Substitutions in a minibinder against protein-glutamate methylesterase

The target is a bacterial protein-glutamate methylesterase: MKKNPLKTLPKKSGFINTKPIYKALVIGVSAGGLKALTALIPALPKDFPLAIIIVQHRKHETDDYLVPYLNDLSEMSVTAATIGAPLVAGFVYIAPSGYHLLVERDCTFSLSIDTRVNYSIPSIDVLFDSAAICYQEQLIGLILTGANHDGSLGLKNINLYRGLSLVQQPATAEYAAMPLAAIEASQIDHIIPLNDIANFLTTLVMSR

The starting minibinder is: MSPEREITVEDDGRTFTAYYRRDEDGLVRVRAYRRLPGEPEPELLFEIRTFPADAEKLARVIIEALRVLYA

Folding the sequences together gives this model.
Amino acid sequence: MKKNPLKTLPKKSGFINTKPIYKALVIGVSAGGLKALTALIPALPKDFPLAIIIVQHRKHETDDYLVPYLNDLSEMSVTAATIGAPLVAGFVYIAPSGYHLLVERDCTFSLSIDTRVNYSIPSIDVLFDSAAICYQEQLIGLILTGANHDGSLGLKNINLYRGLSLVQQPATAEYAAMPLAAIEASQIDHIIPLNDIANFLTTLVMSR
Amino acid sequence: MSPEREITVEDDGRTFTAYYRRDEDGLVRVRAYRRLPGEPEPELLFEIRTFPADAEKLARVIIEALRVLYA
């Protein structure tokens, strides 16, 4: 089994092509999120093999149009994240306003009413940090358009736990500040134009 | 390339119109406007180019969301 413990890993040949089996995708998005999520989520196939969790910063806690909007457009099922619910592949979970959304070690959701983090509740860093501990190398983190820096440290932590870090190419972002802050804070594995992200993800996680 | 199509919805004296078409590169462009009562020109509220399976459905869902958002 250990045929290649450094003994036969020449760059030219003999590589065993392995990559993590990803289980979850966490997405942080703020200003410009409607356009970014409209370009990304409906483009994912019904049998997309990851659970997807989204923090979209919002100014108020009135009627959440985003869940029914994305659900109507998407082949994946889009729903609000609820306490104690498991994360299921093929589902997109939207963090409710007014609470921090966390992923627990048993891969269920919990909610916290603690103070704002990075001037935000829900905070992207809170989701990303908790998911990084749970999923480690099986996690993909993605920062999209936004006007602040929430998510930058969380995406760095995803990398520290050997997860994959993605950022929307700033030139394609309606608000480049959040993508730029993430790129400045750590080495990002992939910086991808908005309209290419869905195909990148699908190819990455569904190619066999 | 497809000809440009439109969807119009009236709501409380306001008119919401989405124009959409599939471009030659396969992307669908949607431009969505609101016209307020008594205003001669509509206001562009939203524009996107993306890869929907159903261009008309994309335009319809965008208009419904804008009606709620700009209520």

All structures here, and every rise or fall in binding, are computed predictions that no experiment has checked.

The first mutant carries E64W in the binder's helix, and computed binding goes up. The glutamate has no lasting contact with the target, whereas tryptophan lies against target Y65 and Y69, probably burying aromatic surface. Binder K57 also gains a salt bridge to target D72, which binder V61 stops touching. This mutant becomes the baseline, the best design so far and the parent of the next mutant.

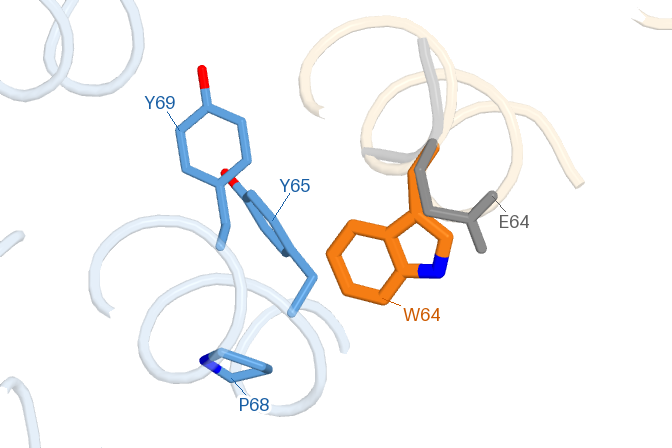
E64W beside target Y65, P68 and Y69, with the old side chain gray, the new one orange and target residues blue. Dashes in these pictures mark polar contacts in a single prediction; the description keeps to bonds found in a majority of the models.

With V61I, one helical turn away, computed binding goes down. Isoleucine keeps the contacts with target Y69 and L73 and reaches D72, but binder K57 loses its salt bridge there. Extra hydrocarbon may be a poor neighbor for that carboxylate. The baseline stands.

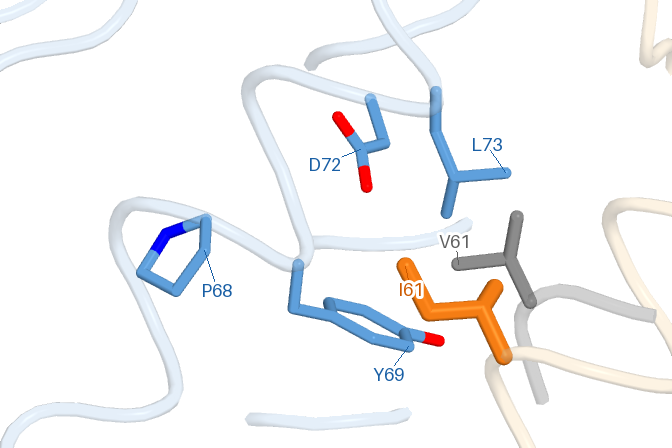
V61I with target P68, Y69, D72 and L73.

L69Y, near the end of the binder's helix, lowers computed binding sharply. Leucine rests on target Y65, and tyrosine may be too large for that spot, but the mutant cannot be placed reliably on the target. Leucine stays.

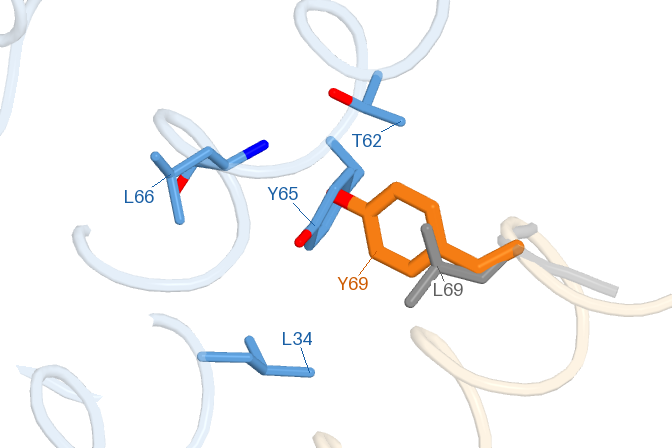
L69Y overlaid on the baseline pose, near target L34, Y65 and L66.

On the binder's fourth strand, T50W sends computed binding far down and is discarded. The small threonine sits against target A39 and hydrogen bonds to its backbone. No dependable arrangement emerges for tryptophan, whose ring plausibly lacks room so close to the target helix.

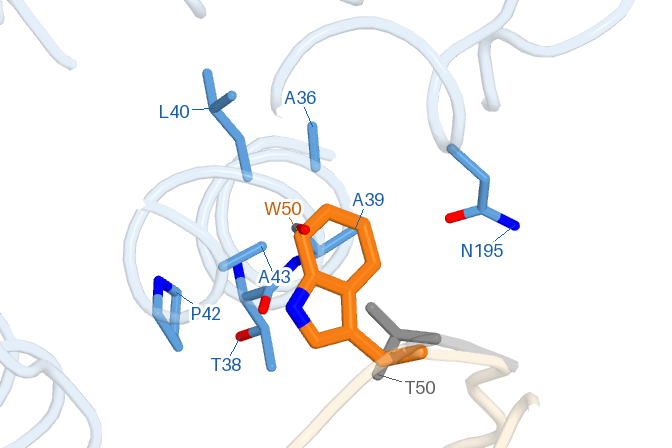
T50W overlaid on the baseline pose, near target T38, A39 and N195.

Back in the helix, V61S raises computed binding greatly. Serine still touches target Y69 and L73 and adds a hydrogen bond to D72. Elsewhere, binder A65 gains contact with target Y65, and binder I48 loses target A39. A small hydroxyl group seems to suit the neighboring aspartate better than valine or isoleucine does. V61S joins the baseline.

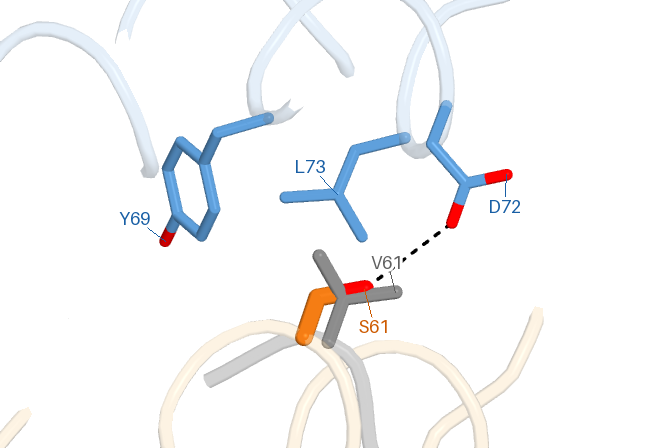
V61S with target Y69, D72 and L73.

The helix substitution K57Y brings a large drop in computed binding. Like lysine, tyrosine touches target D72 and hydrogen bonds to its backbone, and it also reaches L73, so the contacts alone do not explain the drop. Losing a positive charge beside the aspartate is a possible cause. Lysine is retained.

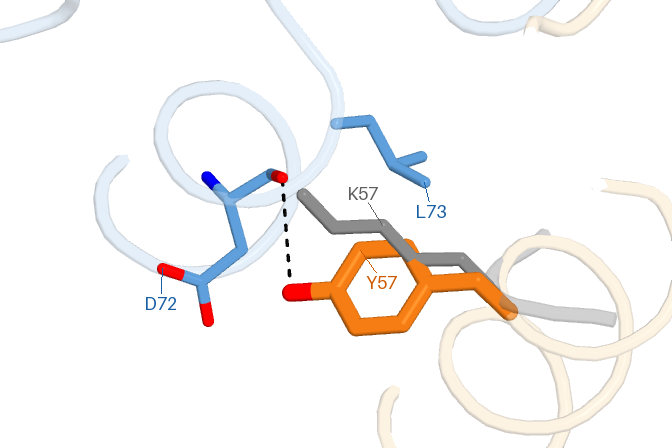
K57Y with target D72 and L73.

I48Y/K57H changes strand and helix together, and computed binding falls steeply. In the baseline, binder I48 lies on target K35 and T38, and binder K57 meets target D72. The mutant has no trustworthy pose. Crowding at 48 or lost charge at 57 could be responsible, and neither substitution is kept.

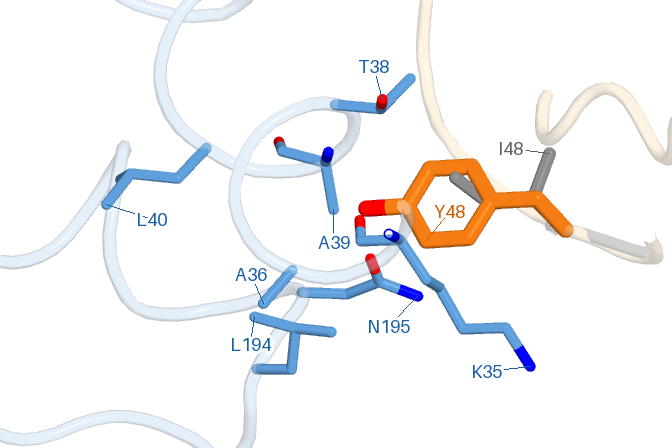
I48Y overlaid on the baseline pose, near target K35, T38 and A39.

W64F leaves computed binding essentially unchanged. Either ring covers target Y65, P68 and Y69, and in the mutant binder A65 also touches target L34. This suggests that an aromatic face matters more here than anything peculiar to tryptophan. The baseline keeps W64.

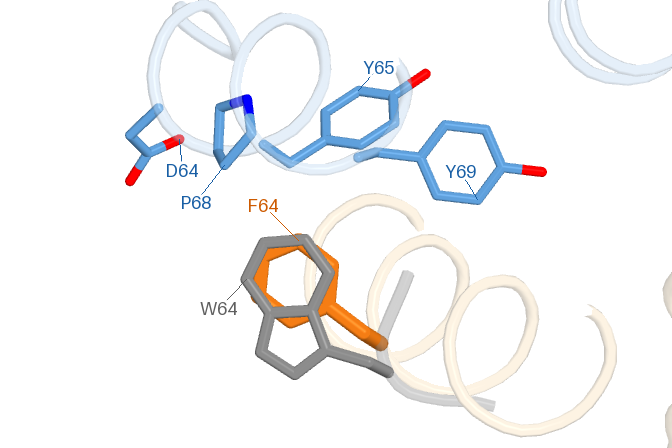
W64F with target D64, Y65, P68 and Y69.

With T50F, computed binding goes far down. Threonine's contact with target A39 gives way to a complex too uncertain to interpret. Since tryptophan behaves alike, the likely problem is a bulky ring in a tight space, and T50 remains.

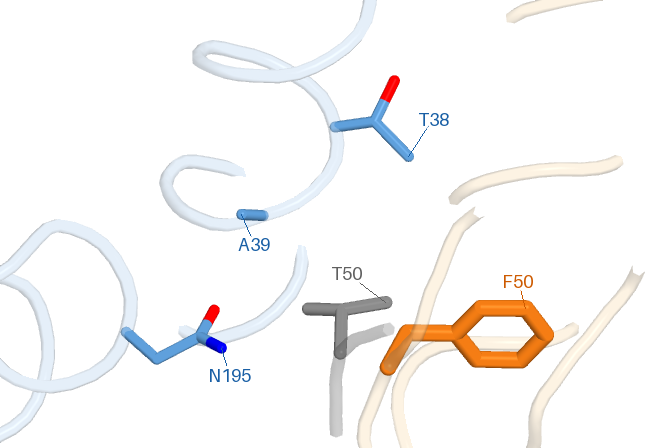
T50F overlaid on the baseline pose, near target T38, A39 and N195.

The helix pair A65I/V68M raises computed binding. Binder I65 keeps alanine's contacts with target Y65 and Y69 and extends to L34, while binder M68, like valine before it, lies on target Y65. Binder I48 regains target A39, and binder L69 leaves target Y65. Fuller hydrophobic packing probably helps, though the credit cannot be divided between the substitutions. Both enter the baseline.

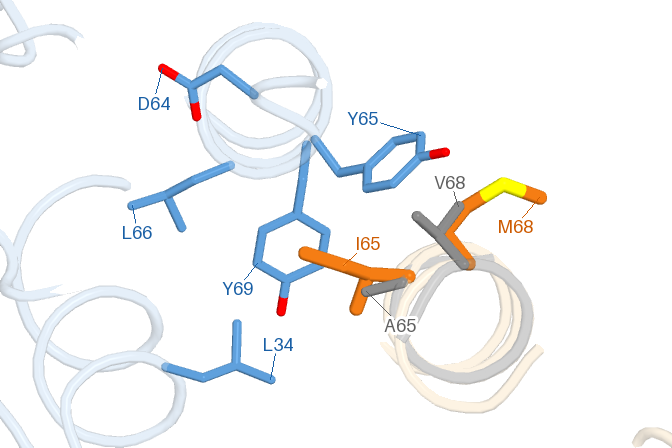
A65I/V68M with target L34, Y65, L66 and Y69.

I48E cuts computed binding severely and is set aside. Isoleucine spans target K35, T38 and A39, whereas glutamate only grazes T38 and the binder sits differently. Despite the nearby lysine, this patch appears to favor nonpolar packing, and burying a carboxylate costs it its surrounding water.

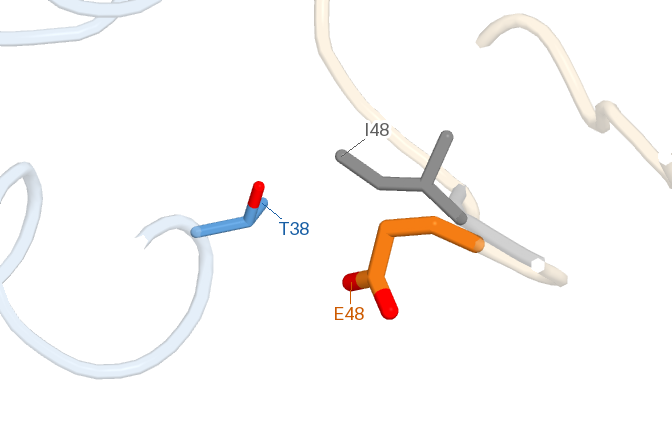
I48E near target T38, with the baseline binder overlaid on the new pose.

Next door on the strand, E47L takes computed binding down. Both residues hydrogen bond to target K35 through their own backbone, so the direct contact offers no explanation. Binder I48 does lose target A39, which hints at an indirect effect on how the strand sits. E47 stays.

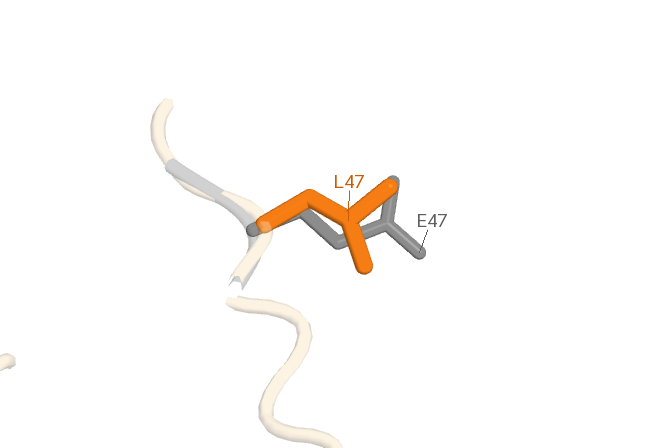
E47L, with no target residue near enough to be drawn.

Shortening a helix side chain with I65V lowers computed binding. Valine holds target L34 and Y69 but no longer reaches Y65. Hydrogen bonds reappear from binder T50 to the backbone of target A39 and from binder S61 to target D72, yet they apparently do not make up for the lost packing. Isoleucine is kept.

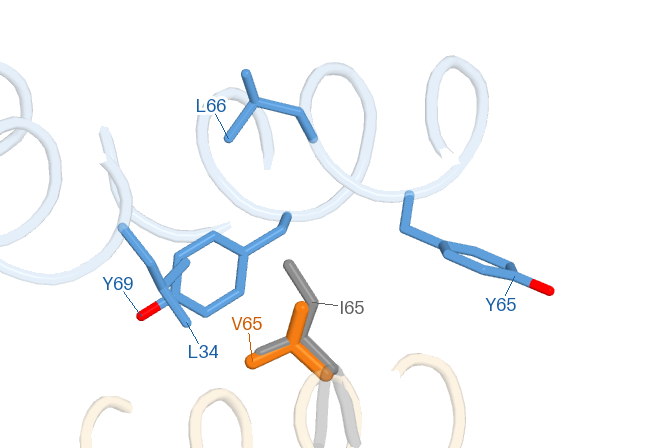
I65V with target L34, Y65, L66 and Y69.

For I48W, the fall in computed binding is large, and the baseline holds. Isoleucine's fit against target K35, T38 and A39 has no credible counterpart in the mutant, whose placement is uncertain. Being hydrophobic seems insufficient here if the side chain is too big.

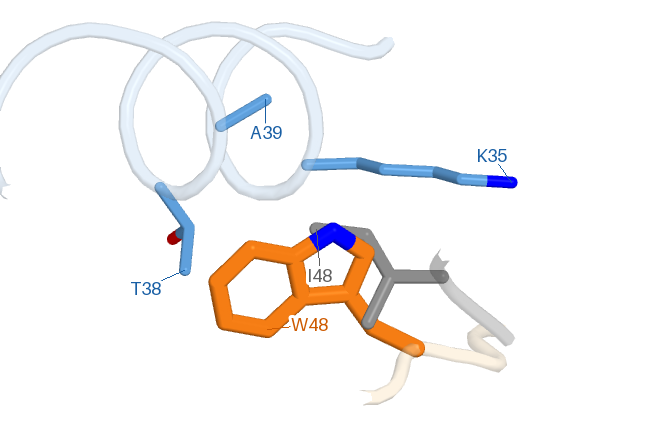
I48W with target K35, T38 and A39.

L58R, in the helix, drives computed binding far down and is not adopted. Leucine makes a nonpolar contact with target L73. The arginine mutant finds no reliable position, perhaps because it brings a long, charged side chain into a hydrophobic spot.

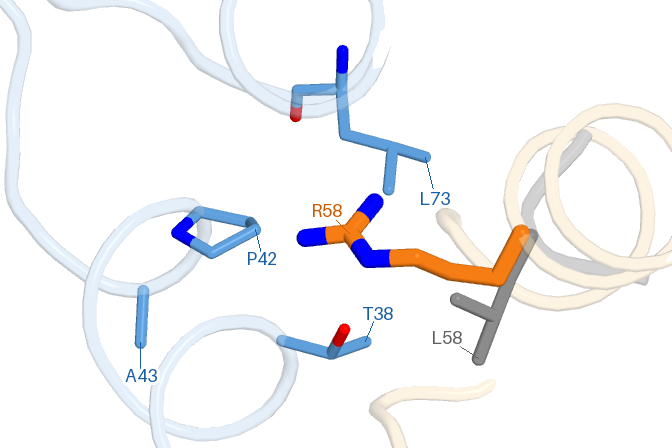
L58R overlaid on the baseline pose, near target T38, P42, A43 and L73.

With F46L/M68Y, computed binding drops heavily. On the strand, phenylalanine touches target L34 and K35, but leucine reaches only K35. In the helix, tyrosine contacts target Y65 as methionine does. The lost L34 contact is a plausible cause, although a cost from the stiffer residue at 68 cannot be excluded. Neither is carried forward.

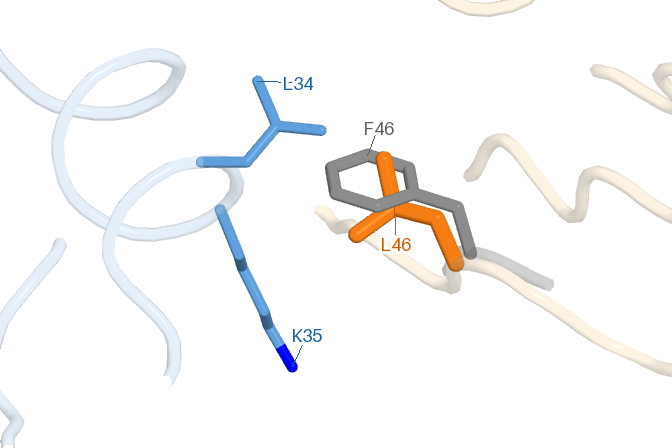
F46L with target L34 and K35.

I48A/I65A trims both isoleucines, and computed binding goes down a long way. In the baseline, binder I48 covers target K35, T38 and A39, and binder I65 covers target L34, Y65 and Y69. The mutant yields no convincing complex, presumably because too much packing surface is removed, so both isoleucines stay.

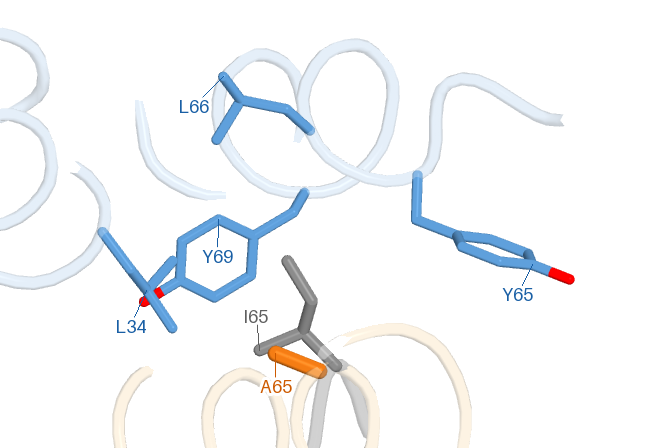
I65A overlaid on the baseline pose, near target L34, Y65 and Y69.

L58F/I65D reduces computed binding greatly and is also dropped. It puts a ring where leucine meets target L73 and a charge where isoleucine meets target L34, Y65 and Y69. Burying aspartate is probably costly, but with paired substitutions and no reliable pose, the cause remains open.

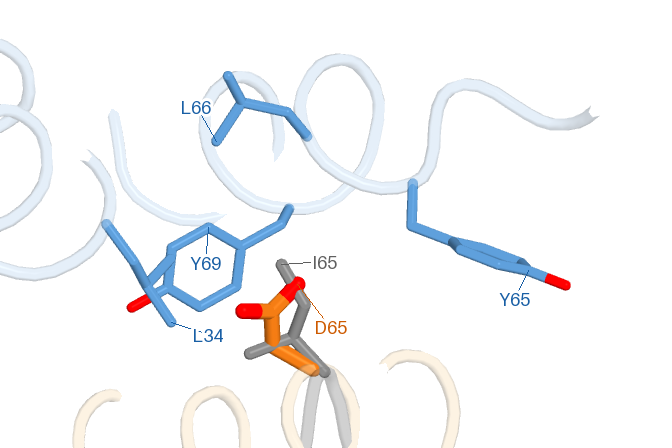
I65D overlaid on the baseline pose, near target L34, Y65 and Y69.

The best design overall carries V61S/E64W/A65I/V68M. Its computed binding is far above that of the start, and its interface is predicted with confidence.

Its sequence is: MSPEREITVEDDGRTFTAYYRRDEDGLVRVRAYRRLPGEPEPELLFEIRTFPADAEKLARSIIWILRMLYA

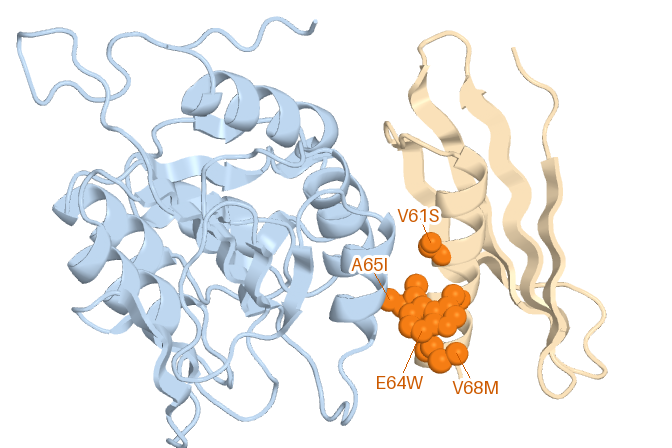
The final complex, with the target pale blue, the binder pale orange and side chains that differ from the start as orange spheres.

For this target, the predictions favor a binder helix that covers the nonpolar surface formed by target L34, Y65, P68, Y69 and L73. That means an aromatic residue at binder position 64, either tryptophan or phenylalanine, isoleucine in preference to valine at 65, and leucine at 58. Methionine at 68 fits, though its separate contribution is unknown. Beside target D72 the preference turns polar, with lysine at binder position 57 and a small serine at 61. The serine's hydrogen bond is absent from the final model, so its size and polarity may matter as much as that bond.

Along the binder's strand, the predictions favor F46 against target L34 and K35, a medium-sized aliphatic I48 against target K35, T38 and A39, and a small T50 against target A39. Binder E47 and R49 supply backbone hydrogen bonds to target K35 and N195, respectively, and glutamate is preferred to leucine at 47. The binder substitutions to avoid, by computed binding, are large rings at 48 and 50, tyrosine at 57 or 69, isoleucine at 61, and charged residues at the packing positions 48, 58 and probably 65.